# Reading a nanobody interface with dihydroneopterin aldolase

The target is dihydroneopterin aldolase, a folate-biosynthesis enzyme, from Alphaproteobacteria.

Target sequence: MMKYWVYVHNFETKCSLGIYPKEKKTPQRVRINVSLEVVATKHEDSIYKVLSYEDIIKIIEIVTSKKHRYLAETVAENIADSCLKLKNTISVSVDLKKPDIIKGGASVGVKIHKVNKNKK

The site is mostly helical, with hydrophobic side chains among charged and polar ones. The binder is a 120-residue nanobody.

Starting sequence: QLQLVETGGGLVKPGGSLRLSCVVSGFNVSDAKMAWVRQAPGKELEWVSDIVARYGLTYYADSVKGRFTISTDNAKNTLYLQMSSLKPEDTAVYYCARALGIFSEDYAYWGQGTQVTVSS

A model of the two together, with the target as the first chain:
């Protein structure tokens, strides 16, 4: 059985998160990468792959639209846990960056990798 | 057409438990953003919790975290709120509501409400 990855990369949105005073006042730009490792099933030319990308995008949008969270880890973990509930998932990596918080172009953030406990 | 019917309210002593139910018809409970919203006497509506069951996403107001659990039973098309460690401050009419969309904080469809009274 083949394994492959479904992903959404460079998803930019506004998210209310962080502990600094300026972060608490307004939502900030975040850049999110999600890579979801899945068990291959018999596929056709493949409306089902399009639906899977759509589910990842919907999850990102729901999680990032919620009221203020203090930790980027909290947002990334919420996205990861939700993605792992999608069918045939093995593992997920979520990368959440805050591109605007540090002057001079440094991008800071968190990257989380989670494995579905009942999958190999 | 669309109906949301709450049941399970009543009188309970502080520290007690209740489970509220909301039977939904006209749509699938798991595909919508569903919420519990309460109104104490003379107070504004207060959002309590919401769920998008398809993605396993649940959120709670700080005032109820750790005490209340939102869930669905998709076979019965029913939304639940399990309330534990109830306090007099939880006294309110509790409404089941459906958001305009899974990204929205605006609720368009409402039940009639069920009274919860927490008193010694």

All structures and outcomes here are computed, and none rests on a measurement. Numbering runs sequentially along each chain, rather than by an antibody scheme. Each design is compared with the incumbent, the best design so far.

## Y59S

Relative to the starting design, would Y59S be expected to raise or lower binding?

Result: Lower it sharply, most likely. In CDR2, Y59 rests against target K66 and hydrogen-bonds to target N78. Serine is probably too short for either role, and the variant has no reliable pose. The start remains the incumbent.

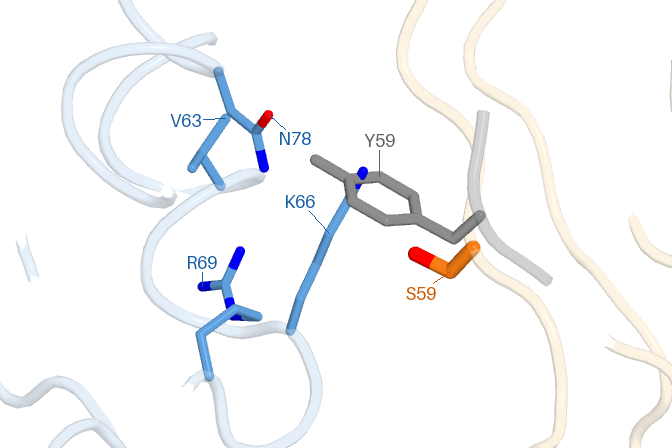
Y59S beside target V63, K66, R69 and N78, with the old side chain gray, the new one orange and target residues blue. Dashes in these pictures mark polar contacts in a single prediction; the text follows the consensus of the predictions, so the two can differ.

## D50E

Does D50E make a better or a worse binder?

Result: A worse one, by prediction, so D50 stays. This CDR2 aspartate forms a salt bridge with target K66. Glutamate keeps the charge but yields no dependable pose, suggesting that length matters too.

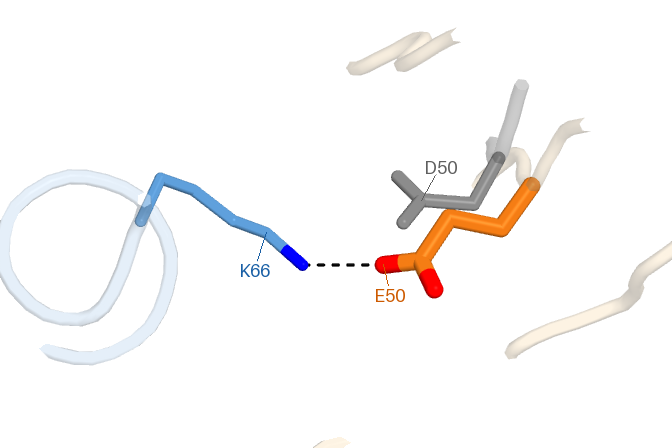
D50E beside target K66.

## K33N+D50E+L57F+E105Y

Is K33N+D50E+L57F+E105Y expected to keep, gain or lose binding?

Result: Likely to lose a great deal. The edits remove CDR1's positive charge near target K66 and replace CDR3's E105, which grazes that lysine. They also repeat D50E and enlarge CDR2's L57, which nestles against target I62, V63 and S82. Crowding is plausible, but the pose is uncertain and no single edit can be blamed. The incumbent stands.

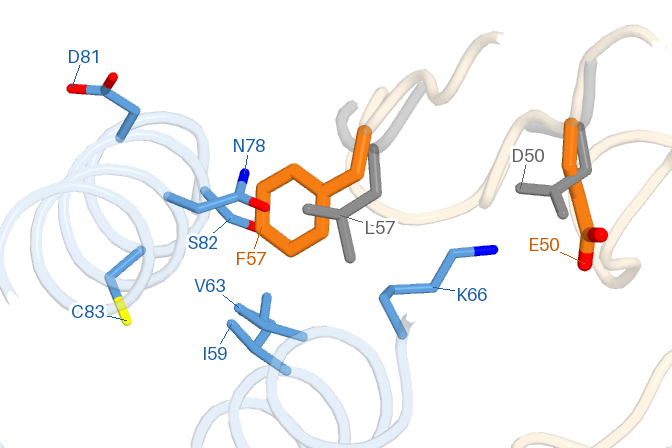
L57F+D50E laid onto the incumbent's pose, near target V63, K66, N78 and S82.

## Y55Q+Y59K+I102V+F103V

How does Y55Q+Y59K+I102V+F103V affect recognition of the target?

Result: Predicted recognition suffers badly, and the edits are dropped. CDR2's Y55 lies against target D55, K58, I59, I62 and L86, with a hydrogen bond to D55 and a backbone hydrogen bond to target S82. Removing its ring and those of Y59 and F103, while shortening I102, probably strips away too much packing surface. No convincing pose emerges.

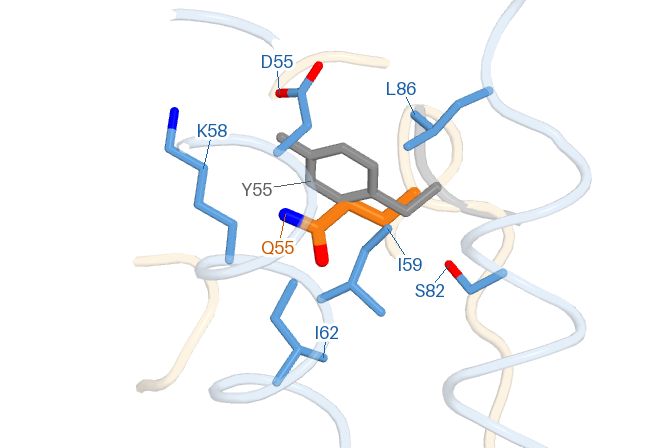
Y55Q laid onto the incumbent's pose, among target D55, K58, I59, I62, S82 and L86.

## I102L

Is I102L expected to reduce the binder's hold on the target?

Result: No, the predicted hold becomes firmer, making this the incumbent. In CDR3, isoleucine touches target K58 and I62, whereas leucine touches only I62. Its different branching may fit more comfortably, though the contacts alone do not explain the gain.

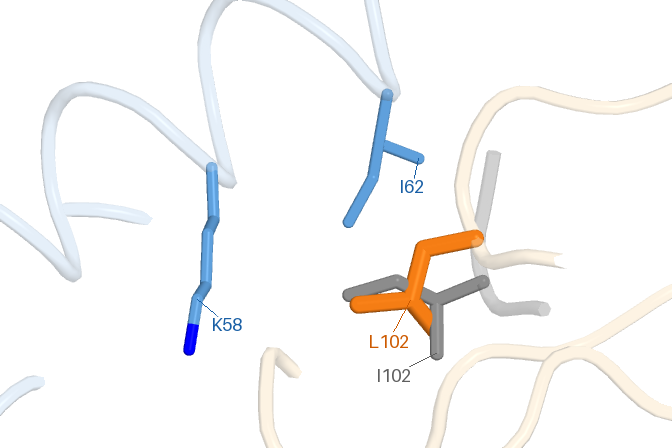
I102L beside target K58 and I62.

## F103M+E105D

Should F103M+E105D go into an affinity-maturation round?

Result: Yes; the pair is predicted to boost binding and is carried forward. In CDR3, F103 contacts target K58, E61 and I62, and flexible methionine trades K58 for S65. Shortening E105 ends its faint contact with target S65 and K66. Either edit, or both, could be responsible.

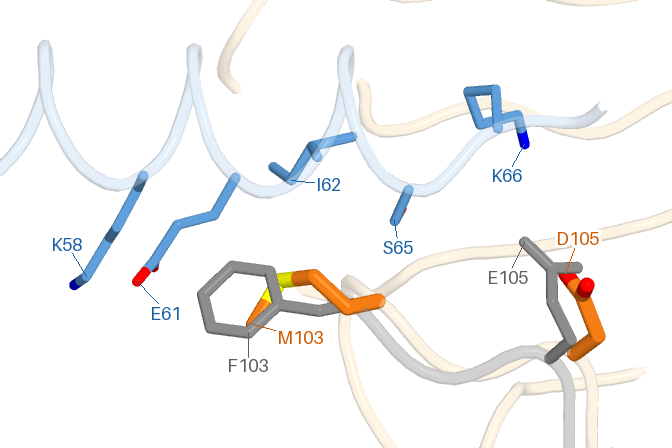
F103M+E105D beside target K58, E61, I62, S65 and K66.

## Y55R+M103L

Relative to the incumbent, would Y55R+M103L be expected to raise or lower binding?

Result: Lower it greatly, most likely, so neither edit stays. Arginine puts a positive charge where Y55 meets target K58 and the hydrophobic I59, I62 and L86. That seems a poor match, but the pose is unresolved and M103L may contribute.

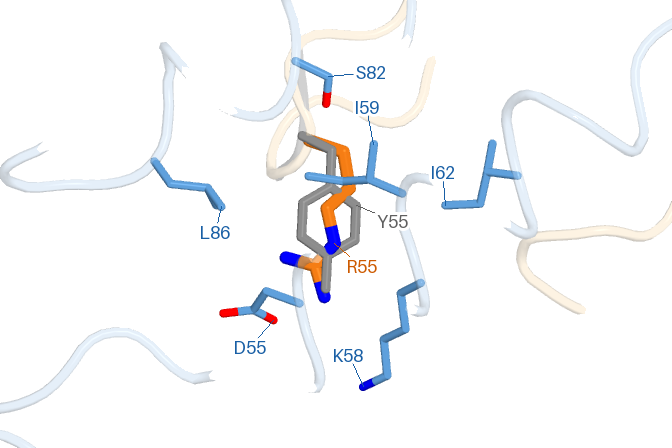
Y55R laid onto the incumbent's pose, among target D55, K58, I59, I62 and L86.

## A99Y+G101S+M103T+D106E

Does A99Y+G101S+M103T+D106E make a better or a worse binder?

Result: Neither; predicted binding stays comparable, and the incumbent remains. CDR3 positions 99, 101 and 106 make no lasting target contact before or after. T103 keeps target E61 but gives up I62 and S65, suggesting some tolerance here.

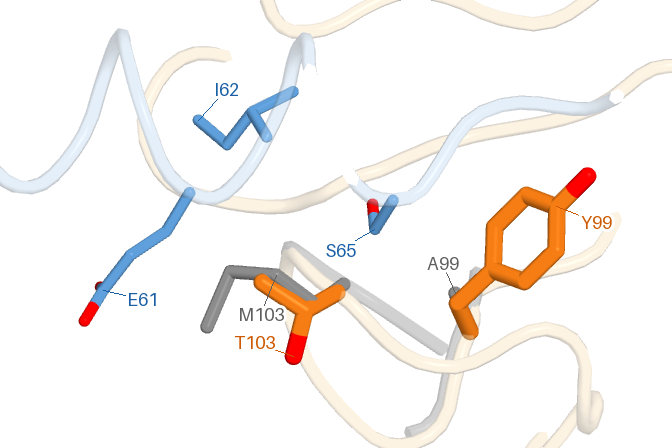
M103T+A99Y, shown with target E61, I62 and S65.

## Y55R+L57Q

Is Y55R+L57Q expected to keep, gain or lose binding?

Result: Likely to lose heavily, so the pair is discarded. Both original CDR2 residues cover target I62 and its hydrophobic neighbours. Charged or polar replacements presumably suit that surface poorly, and the variant cannot be placed reliably.

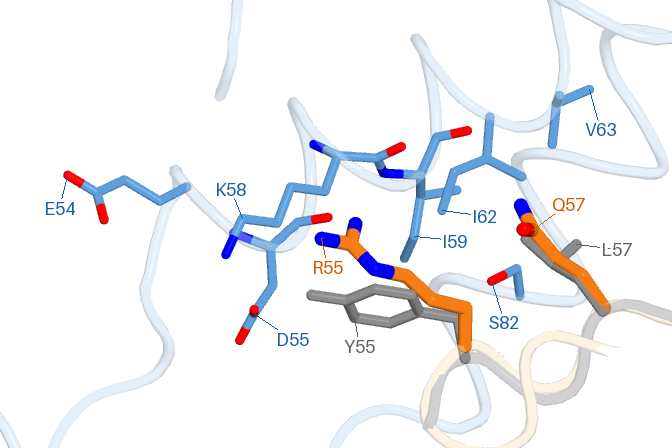
Y55R+L57Q laid onto the incumbent's pose, near target D55, K58, I59, I62 and V63.

## L57Y

What does L57Y do to recognition?

Result: Modelled recognition suffers severely, and L57 stays. Tyrosine still meets target I62 and V63 but loses S82. New links appear: a G56 backbone hydrogen bond to target S82, a T58 hydrogen bond to target K85 and a D105 salt bridge to target K66. However, Y55 loses its hydrogen bonds to target D55 and S82 and its contact with I59. The larger ring apparently unsettles Y55, at a cost the new links do not repay.

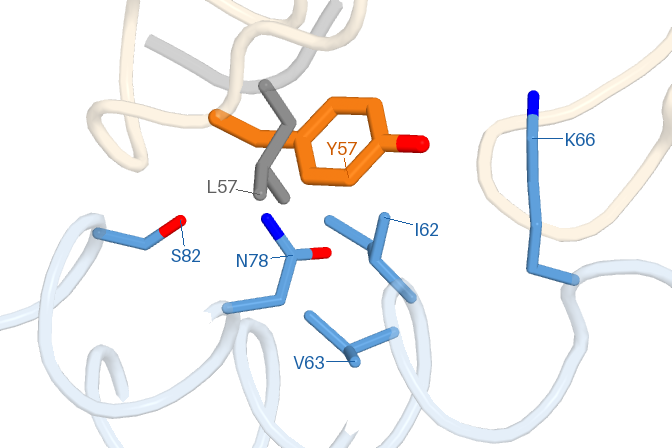
L57Y beside target I62, V63, K66, N78 and S82.

## Y59R

Is Y59R predicted to reduce the hold on the target?

Result: Yes, the computed hold is much reduced, so Y59 remains. The incumbent's tyrosine lies against target K66 and N78 and hydrogen-bonds to the latter. Arginine gives no trustworthy pose. Like serine, it lacks the ring, and it may also repel target K66.

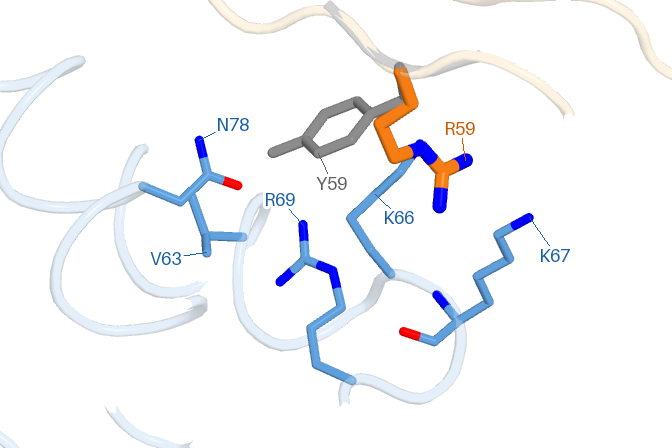
Y59R laid onto the incumbent's pose, near target K66, K67, R69 and N78.

## V52L+Y55H+G56Y+Y59E

Does V52L+Y55H+G56Y+Y59E belong in an affinity-maturation round?

Result: No; it is predicted to undermine binding severely. Both CDR2 contact tyrosines go, V52 grows beside target I62, and a bulky ring replaces G56, which makes a backbone hydrogen bond to target K85. Lost packing and crowding could both explain the lack of a settled pose.

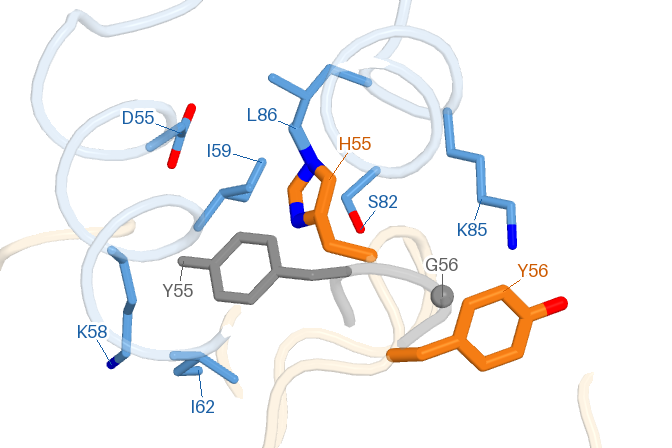
Y55H+G56Y beside target D55, I62, S82, K85 and L86.

## L57N

Would L57N be expected to raise or lower binding?

Result: Lower it steeply, most likely, so leucine is retained. Asparagine is similar in size but polar, and no clear pose results. Together with L57Y, this suggests that target I62 and V63 favor a partner both hydrophobic and moderately sized.

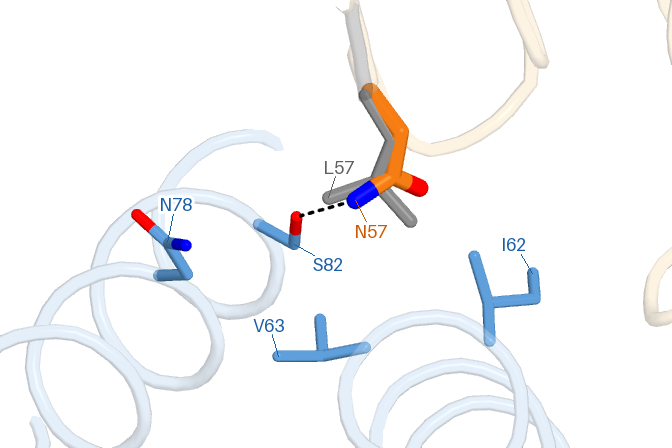
L57N beside target I62, V63, N78 and S82.

## K33Q+Y55F+L102F+M103T

Does K33Q+Y55F+L102F+M103T give a better or a worse binder?

Result: A far worse binder is predicted, and the incumbent stands. Y55F removes the hydroxyl that probably bonds to target D55, while L102F adds bulk beside target I62. With K33 and M103 also changed and no credible pose, the cause remains open.

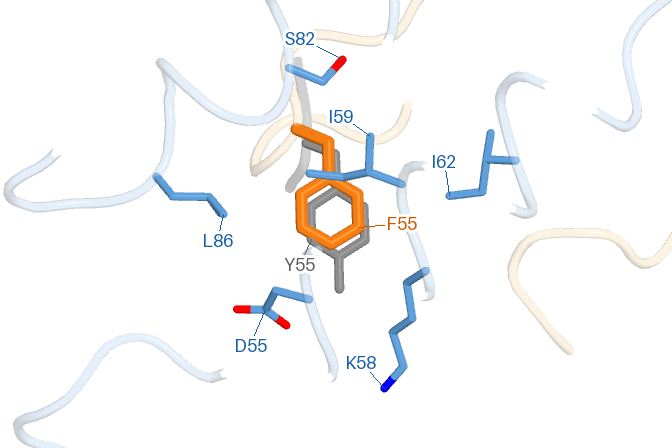
Y55F among target D55, K58, I59, I62, S82 and L86.

## V52Y+G56D+L57T+M103V

Should we expect V52Y+G56D+L57T+M103V to keep, gain or lose binding?

Result: Likely to lose much of it, so the set is dropped. V52, L57 and M103 all touch target I62. Enlarging the first and shrinking the others may spoil that fit, while G56D may restrict the backbone near target K85. The new contacts cannot be assigned reliably.

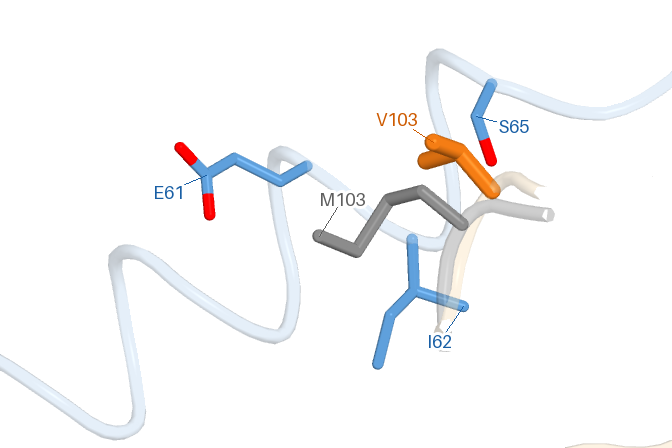
M103V laid onto the incumbent's pose, beside target E61, I62 and S65.

## D105E

What effect does D105E have on recognition?

Result: Predicted recognition looks essentially the same, and the incumbent is unchanged. D105 has no persistent target contact, and the longer glutamate merely brushes target K66, apparently too lightly to matter.

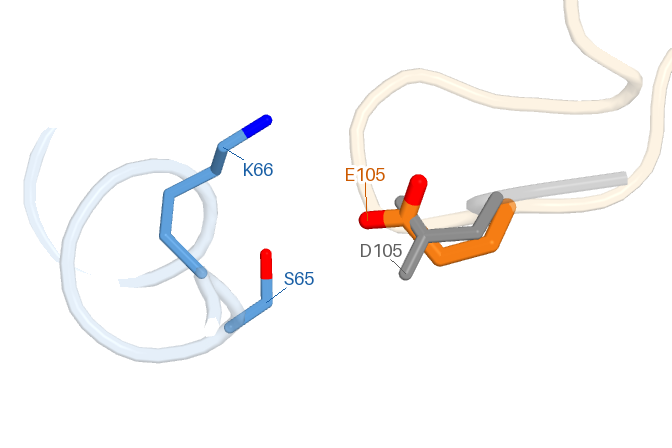
D105E beside target S65 and K66.

## L100K+M103T+D105E+D106E

Is L100K+M103T+D105E+D106E expected to loosen the hold on the target?

Result: No, the predicted hold becomes firmer, and these CDR3 edits are all kept. T103 retains target E61 and S65 but leaves I62, while E105 skims target K66. Positions 100 and 106 have no stable target contact before or after. These contacts do not explain the gain, and no single edit can claim it.

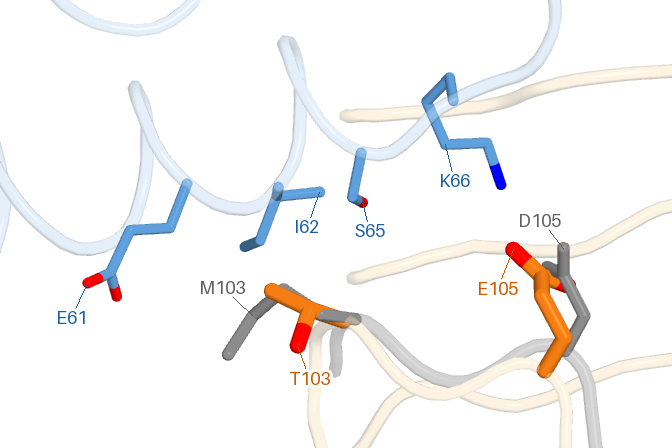
M103T+D105E beside target E61, I62, S65 and K66.

## What this target wants

The best design overall is the start plus L100K+I102L+F103T+D106E, with position 105 back at glutamate. Its predicted binding is far better than the start's, and its interface is modelled with confidence.

Final sequence: QLQLVETGGGLVKPGGSLRLSCVVSGFNVSDAKMAWVRQAPGKELEWVSDIVARYGLTYYADSVKGRFTISTDNAKNTLYLQMSSLKPEDTAVYYCARAKGLTSEEYAYWGQGTQVTVSS

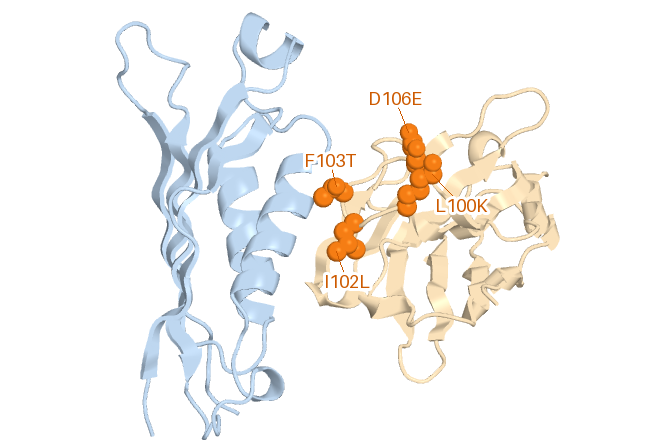
The final complex, with the target pale blue, the binder pale orange and side chains that differ from the start as orange spheres.

The predictions favor an intact CDR2 covering the hydrophobic patch around target I62. That means tyrosines at 55 and 59 for packing and hydrogen bonds, and leucine at 57. D50 pairs with target K66 and is preferred to glutamate. V52, G56 and the salt bridge from R54 to target D55 complete this surface, although none is tested alone.

CDR3 appears more forgiving. The predictions favor leucine at 102 against target I62, and accept methionine or threonine at 103 beside target E61 and either acidic residue at 105. They argue against replacing either contact tyrosine, lengthening D50, or putting a polar or aromatic side chain at 57.